A surface crowded with charges poses an awkward chemical problem: a binder must cover its nonpolar patches while replacing the water it strips from the polar groups around them. The site on this target, a PIN domain-containing protein from Planctomycetota, was such a mixture, with acidic helices, several arginines and scattered hydrophobic side chains. The binder was a nanobody, numbered here sequentially along its chain. All structures and binding changes below were predicted by computation, and none was observed in an experiment.

Target sequence: MTENKILTYVDANILIAAARGRDDIHQRAMKILDDPNREFTASEFLRLEVLPKPLFNKLNDEAEFYEAFFETIEKWASNFQDIVKDAYKYAVRHGLSALDALHVASALTVGADEFVTGEKPTKPINSVSALKIHSIHSE

Starting nanobody: QVQLQESGGGLVQAGGSLRLSCAASGNTFDTNAVGWYRQAPGKEREFVAAIFGGRFIKYADSVKGRFTISRDNAKNTVYLQMNSLKPEDTAVYYCASDFREYWGQGTQVTVSS

In the starting model, the binder's CDR2 laid Phe52 and Phe56 against the target helix bearing Phe65 and Ala68. Binder Lys58 and Arg100 paired with target carboxylates, while binder Phe99 and Glu101 met target Arg22.

## Mutant 1

With D30H in CDR1 and F99Y in CDR3, the design ranked about the same. His30 only grazed target Arg22, where Asp30 had made no steady contact. Tyr99 traded the phenylalanine's contact with Arg22 for target Ala19 and Asp61, hydrogen bonding to the Ala19 backbone. The new contacts brought no net gain, and neither change was kept.

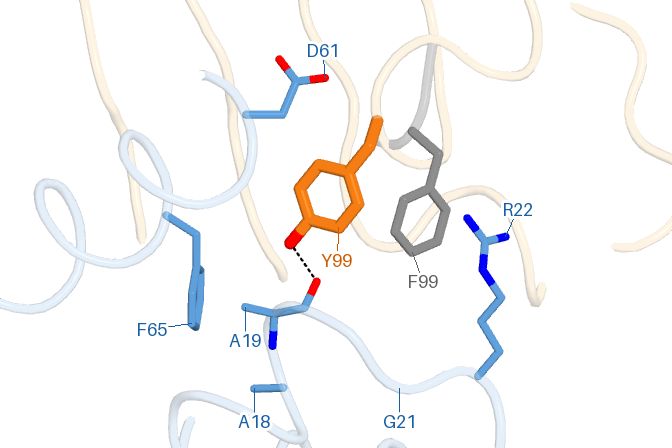
F99Y is shown near target Ala19, Arg22 and Asp61, with the old side chain gray, the new one orange and target residues blue. Here and below, any dashes link polar atoms that lie close in one sampled model; the text follows the consensus of the predictions, so the two can differ.

## Mutant 2

D30G alone left predicted binding essentially unchanged. Neither aspartate nor glycine engaged the target steadily, so this side chain appeared dispensable. The starting sequence remained the working design.

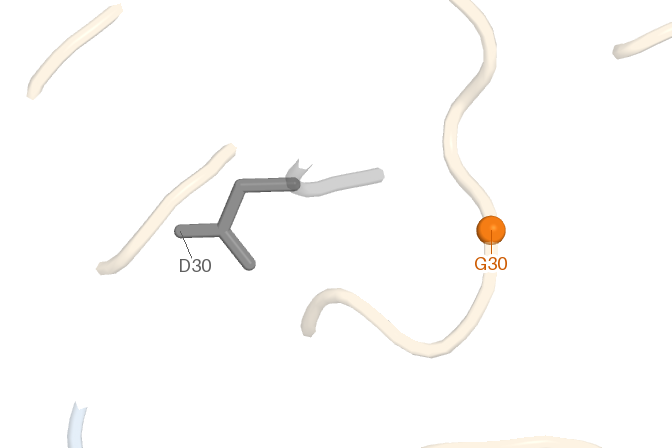
D30G is shown with the old binder laid onto the new pose and no target residue near enough to draw.

## Mutant 3

G54N, in CDR2, was predicted to boost binding. Gly54 had reached target Asp34 only through a backbone hydrogen bond. Asparagine preserved that bond, added another and rested against Asp34, while binder Phe56 gained contact with target Phe40. A polar side chain probably suited this spot because it could cover the carboxylate without leaving it unpartnered. Asn54 entered the working design.

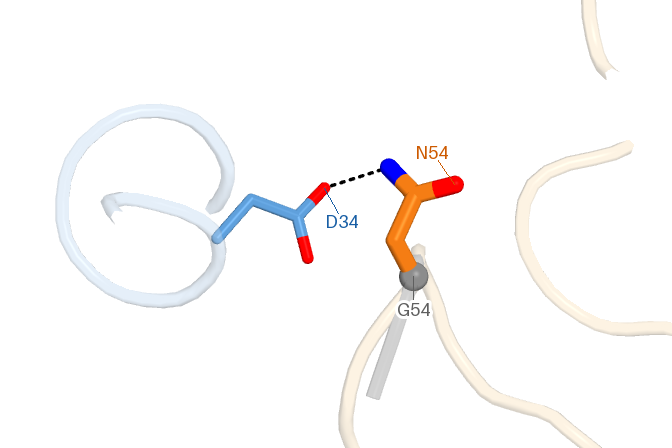
G54N is shown beside target Asp34.

## Mutant 4

The CDR2 change F52V ranked far worse and was discarded. Phe52 had lain across target Glu64, Phe65 and Ala68; with valine, the binder could not be placed with confidence. A short, branched side chain presumably could not replace the ring's broad contact with the helix.

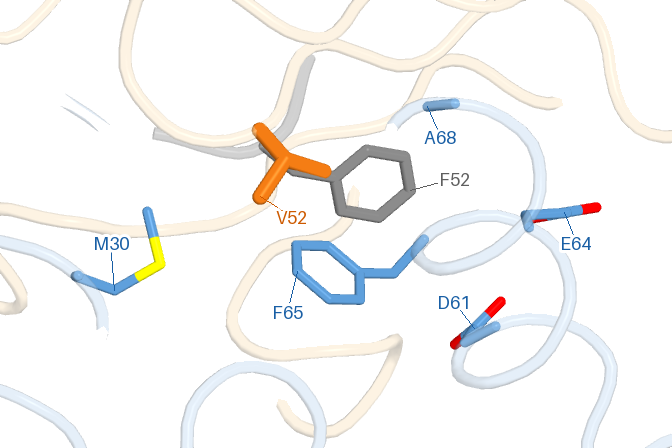
F52V is shown with target Glu64, Phe65 and Ala68.

## Mutant 5

Four CDR1 changes, F29S, D30G, T31I and N32S, together ranked better and were carried forward. Positions 29 to 31 had lacked steady contacts. Now the Ser29 backbone hydrogen bonded to target Arg22, Ile31 leaned against that arginine, and Gly30 lay lightly alongside. Ser32 bonded to target His26 and touched Met30, both of which Asn32 had only brushed in the working design.

Binder Asn27 also gained a backbone bond to Arg22, and Tyr37 a hydrogen bond to target Asp61, although Glu101 lost its salt bridge to Arg22. The loop seemed to fit better as a whole, but this mutant could not apportion the credit.

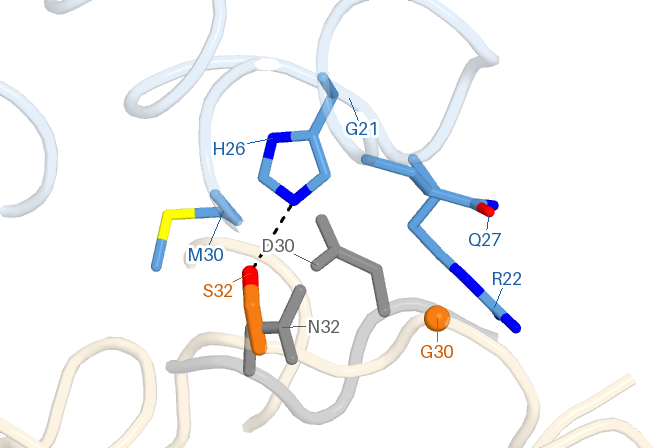
N32S and D30G are shown near target Arg22, His26, Gln27 and Met30.

## Mutant 6

N54Q made no clear difference to the ranking, so asparagine stayed. Glutamine kept the backbone bond and close contact with target Asp34 but lost the additional hydrogen bond. The advantage over glycine therefore probably owed more to covering Asp34 than to that particular bond.

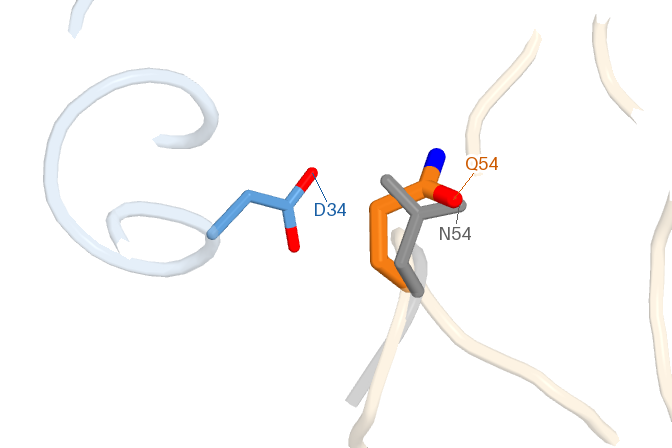
N54Q is shown beside target Asp34.

## Mutant 7

Pairing A33D in CDR1 with E101S in CDR3 was predicted to boost binding greatly, and both joined the working design. Neither position touched the target steadily before or after. Elsewhere, binder Phe56 gained target Phe65, and Phe99 gained target Arg20 and His26. An indirect effect on loop shape was plausible, but the contacts did not reveal how it arose or which change mattered.

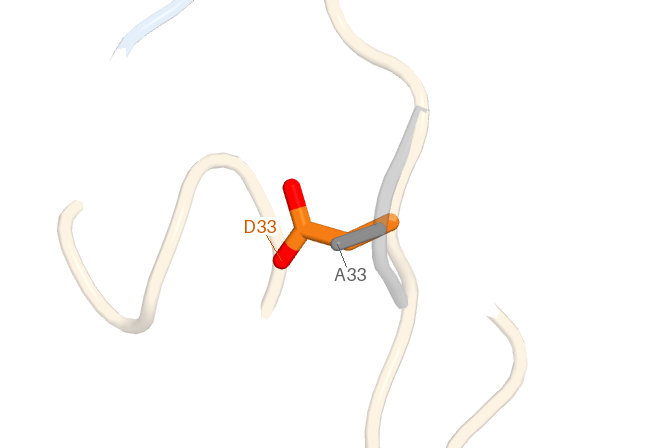
A33D is shown with no target residue near enough to draw.

## Mutant 8

D98Y, in CDR3, was predicted to diminish binding sharply. Asp98 had formed a salt bridge with target Arg22. Tyrosine instead lay against target Asp61 and Glu62, bonding to the latter's backbone, and binder Asn27, Ser29 and Ile31 all lost hold of Arg22. The carboxylate had probably positioned the arginine for CDR1, and it was retained.

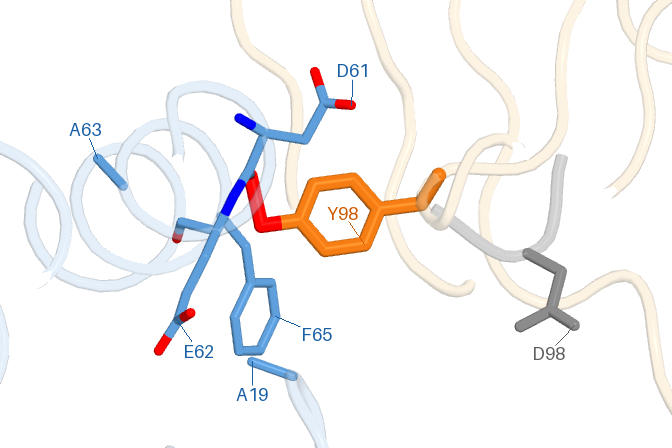
D98Y is shown near target Asp61 and Glu62, with the old binder laid onto the new pose.

## Mutant 9

The combination of S29W, F52I, R100Y and Y102E ranked far worse and yielded no reliable binding arrangement. Binder Ser29 and Tyr102 had hydrogen bonded to target Arg22, Phe52 had covered the helix, and Arg100 had paired with target Asp61. Losing the Phe52 ring was a likely contributor, given F52V, but the four changes could not be separated. None was kept.

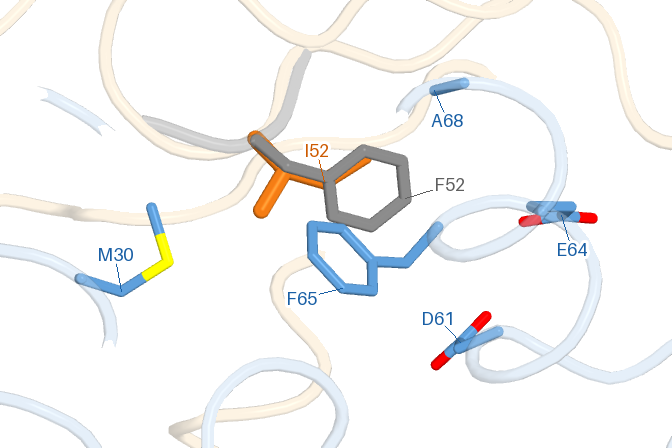
F52I is shown near target Glu64, Phe65 and Ala68, with the mutant laid onto the earlier design's pose.

## Mutant 10

Restoring the original residue with S32N ranked worse, so serine stayed. Asparagine still bonded to target His26 and touched Met30, but binder Tyr102 lost its bond to target Arg22, and Asp98 fitted less closely against that arginine. The larger side chain may have nudged the neighbouring loops out of position.

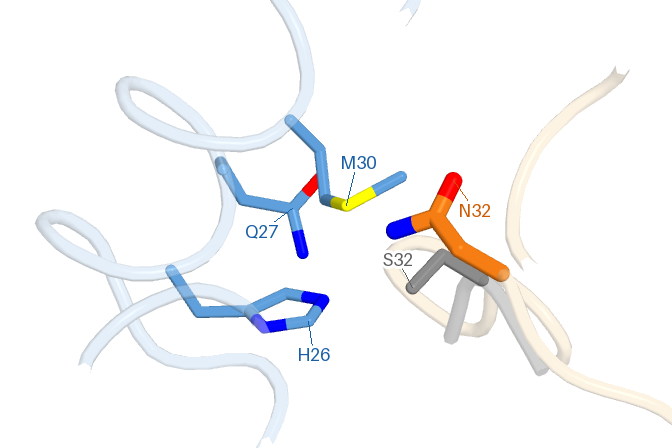
S32N is shown with target His26, Gln27 and Met30.

## Mutant 11

A large fall in predicted binding followed I57L in CDR2 and F99L in CDR3, and both were dropped. Either residue at 57 only skimmed target Ala68 and Glu71. Phe99, however, had nestled among target Ala19, Arg20, Gly21, His26 and Asp61, of which leucine retained just Asp61. Binder Ile31, Ser32 and Arg55 also lost contacts. The missing ring was the likelier cause, though it was not tested alone.

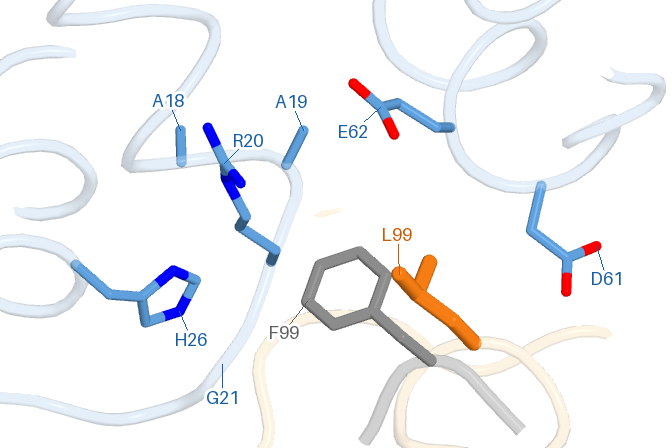
F99L is shown among target Ala19, Arg20, Gly21, His26 and Asp61.

## Mutant 12

Together, the CDR2 changes N54P and R55K ranked far worse and were set aside. Proline, which has no backbone NH, still touched target Asp34 but made no hydrogen bond to it. Lysine preserved the arginine's bonds to the backbone of target Asp35 and Arg38, yet lost its contact with Asp34 and Phe40. Either loss could have mattered.

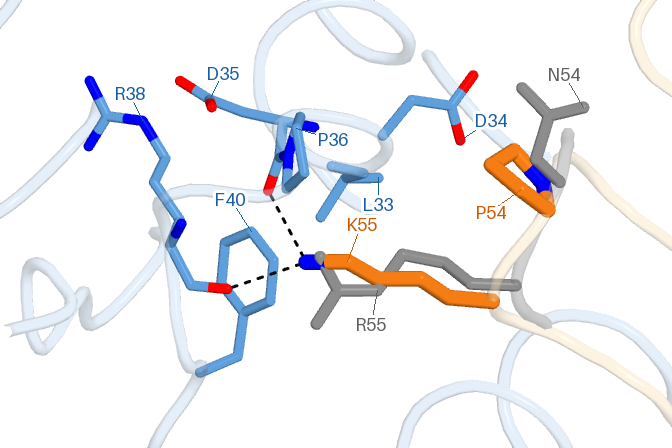
N54P and R55K are shown with target Asp34, Asp35, Arg38 and Phe40.

## Mutant 13

T28I and S32Y, both in CDR1, were predicted to diminish binding greatly. Position 28 stayed at the fringe of target Arg22. Tyr32 reached target Ala18, Met30 and Phe65 but gave up serine's bond to His26. Although binder Gly30 gained a backbone bond to His26, Ile31, Arg55 and Phe56 each lost a contact. Crowding at 32 was a reasonable inference, consistent with S32N, and the working design stood.

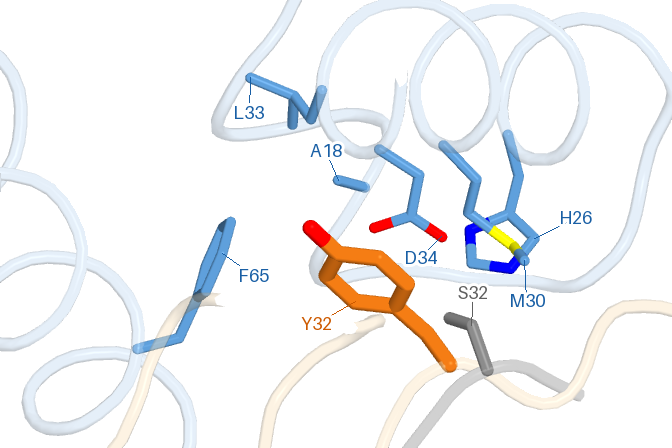
S32Y is shown near target Ala18, His26, Met30 and Phe65.

## Mutant 14

The mutant carrying G30D and F99L ranked far worse and was not adopted. Asp30 merely brushed target Gln27, whereas glycine had also skirted Arg22 and His26. Leu99 touched only target Arg20 and Arg22. Binder Asp33 gained a salt bridge to Arg22, but Asn27, Ser29 and Ile31 lost their contacts with it. This echoed the earlier F99L mutant, although Asp30 might also have disturbed the remodelled CDR1.

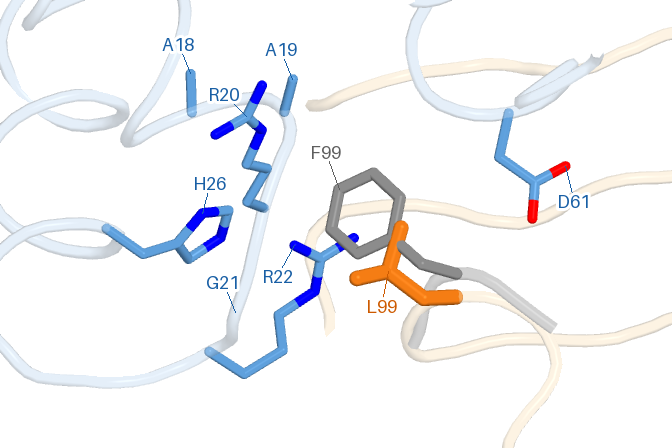
F99L is shown near target Arg20, Arg22 and His26.

## Mutant 15

Combining G30S, S32N, F52R and N54G sent the design far down the ranking, with no dependable placement on the target. Gly30 and Ser32 had lain by target His26, Phe52 on the helix and Asn54 against Asp34. The set undid two favorable choices, at 32 and 54, and put a charge where a ring had covered target Phe65 and Ala68. Several penalties probably accumulated, and nothing was kept.

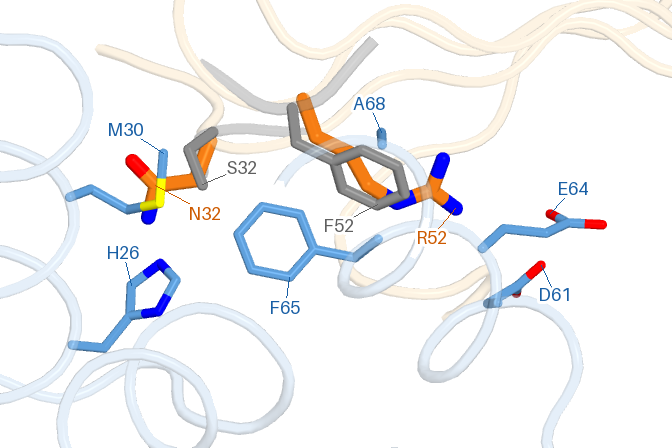
F52R and S32N are shown with target His26, Met30, Glu64, Phe65 and Ala68.

## Mutant 16

R100K, in CDR3, ranked about level with the working design, which kept its arginine. Lysine preserved both the close contact and the salt bridge with target Asp61, suggesting that either positive side chain could serve.

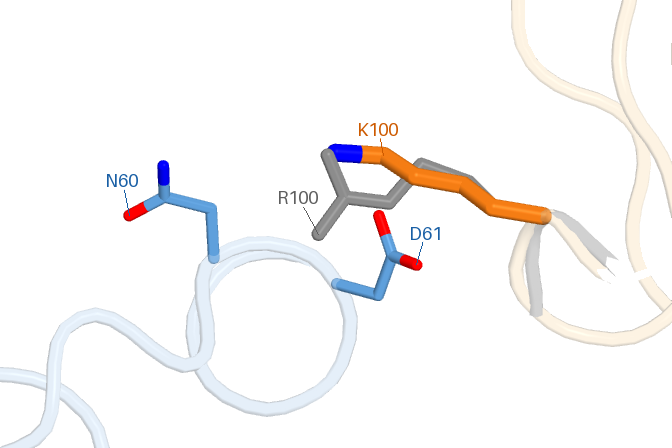
R100K is shown beside target Asn60 and Asp61.

## What the target wanted

The best design was mutant 7, which ranked far better than the start and had a confidently predicted interface. It carried F29S, D30G, T31I, N32S, A33D, G54N and E101S.

Final nanobody: QVQLQESGGGLVQAGGSLRLSCAASGNTSGISDVGWYRQAPGKEREFVAAIFGNRFIKYADSVKGRFTISRDNAKNTVYLQMNSLKPEDTAVYYCASDFRSYWGQGTQVTVSS

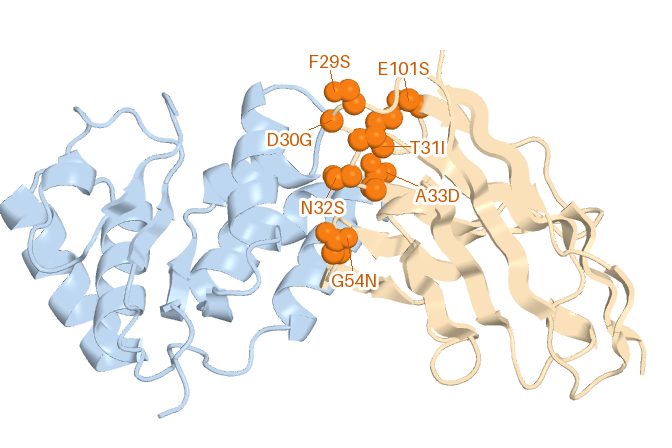
The final complex is shown with the target pale blue, the binder pale orange and the side chains that differ from the start as orange spheres.

The predictions favored aromatic rings at binder position 52, against the target helix, and probably at 99, beside the Ala19 to Gly21 segment. Phe56 also made broad hydrophobic contact, though it was never varied. Around these rings, they favored an amide side chain at 54 against target Asp34 and a small serine at 32 beside His26. Binder Arg55 met the target backbone and Phe40, while Lys58 and a positive residue at 100 answered the acidic helix.

Target Arg22 was best served by binder Asp98, supported by Tyr102, Ile31 and the CDR1 backbone. Asp33 and Ser101 were favored as a pair despite lacking steady contacts. The predictions argued against replacing the rings at 52 and 99 with aliphatic side chains, enlarging residue 32, introducing Pro54 with Lys55, or gaining new contacts at the expense of the network around Arg22.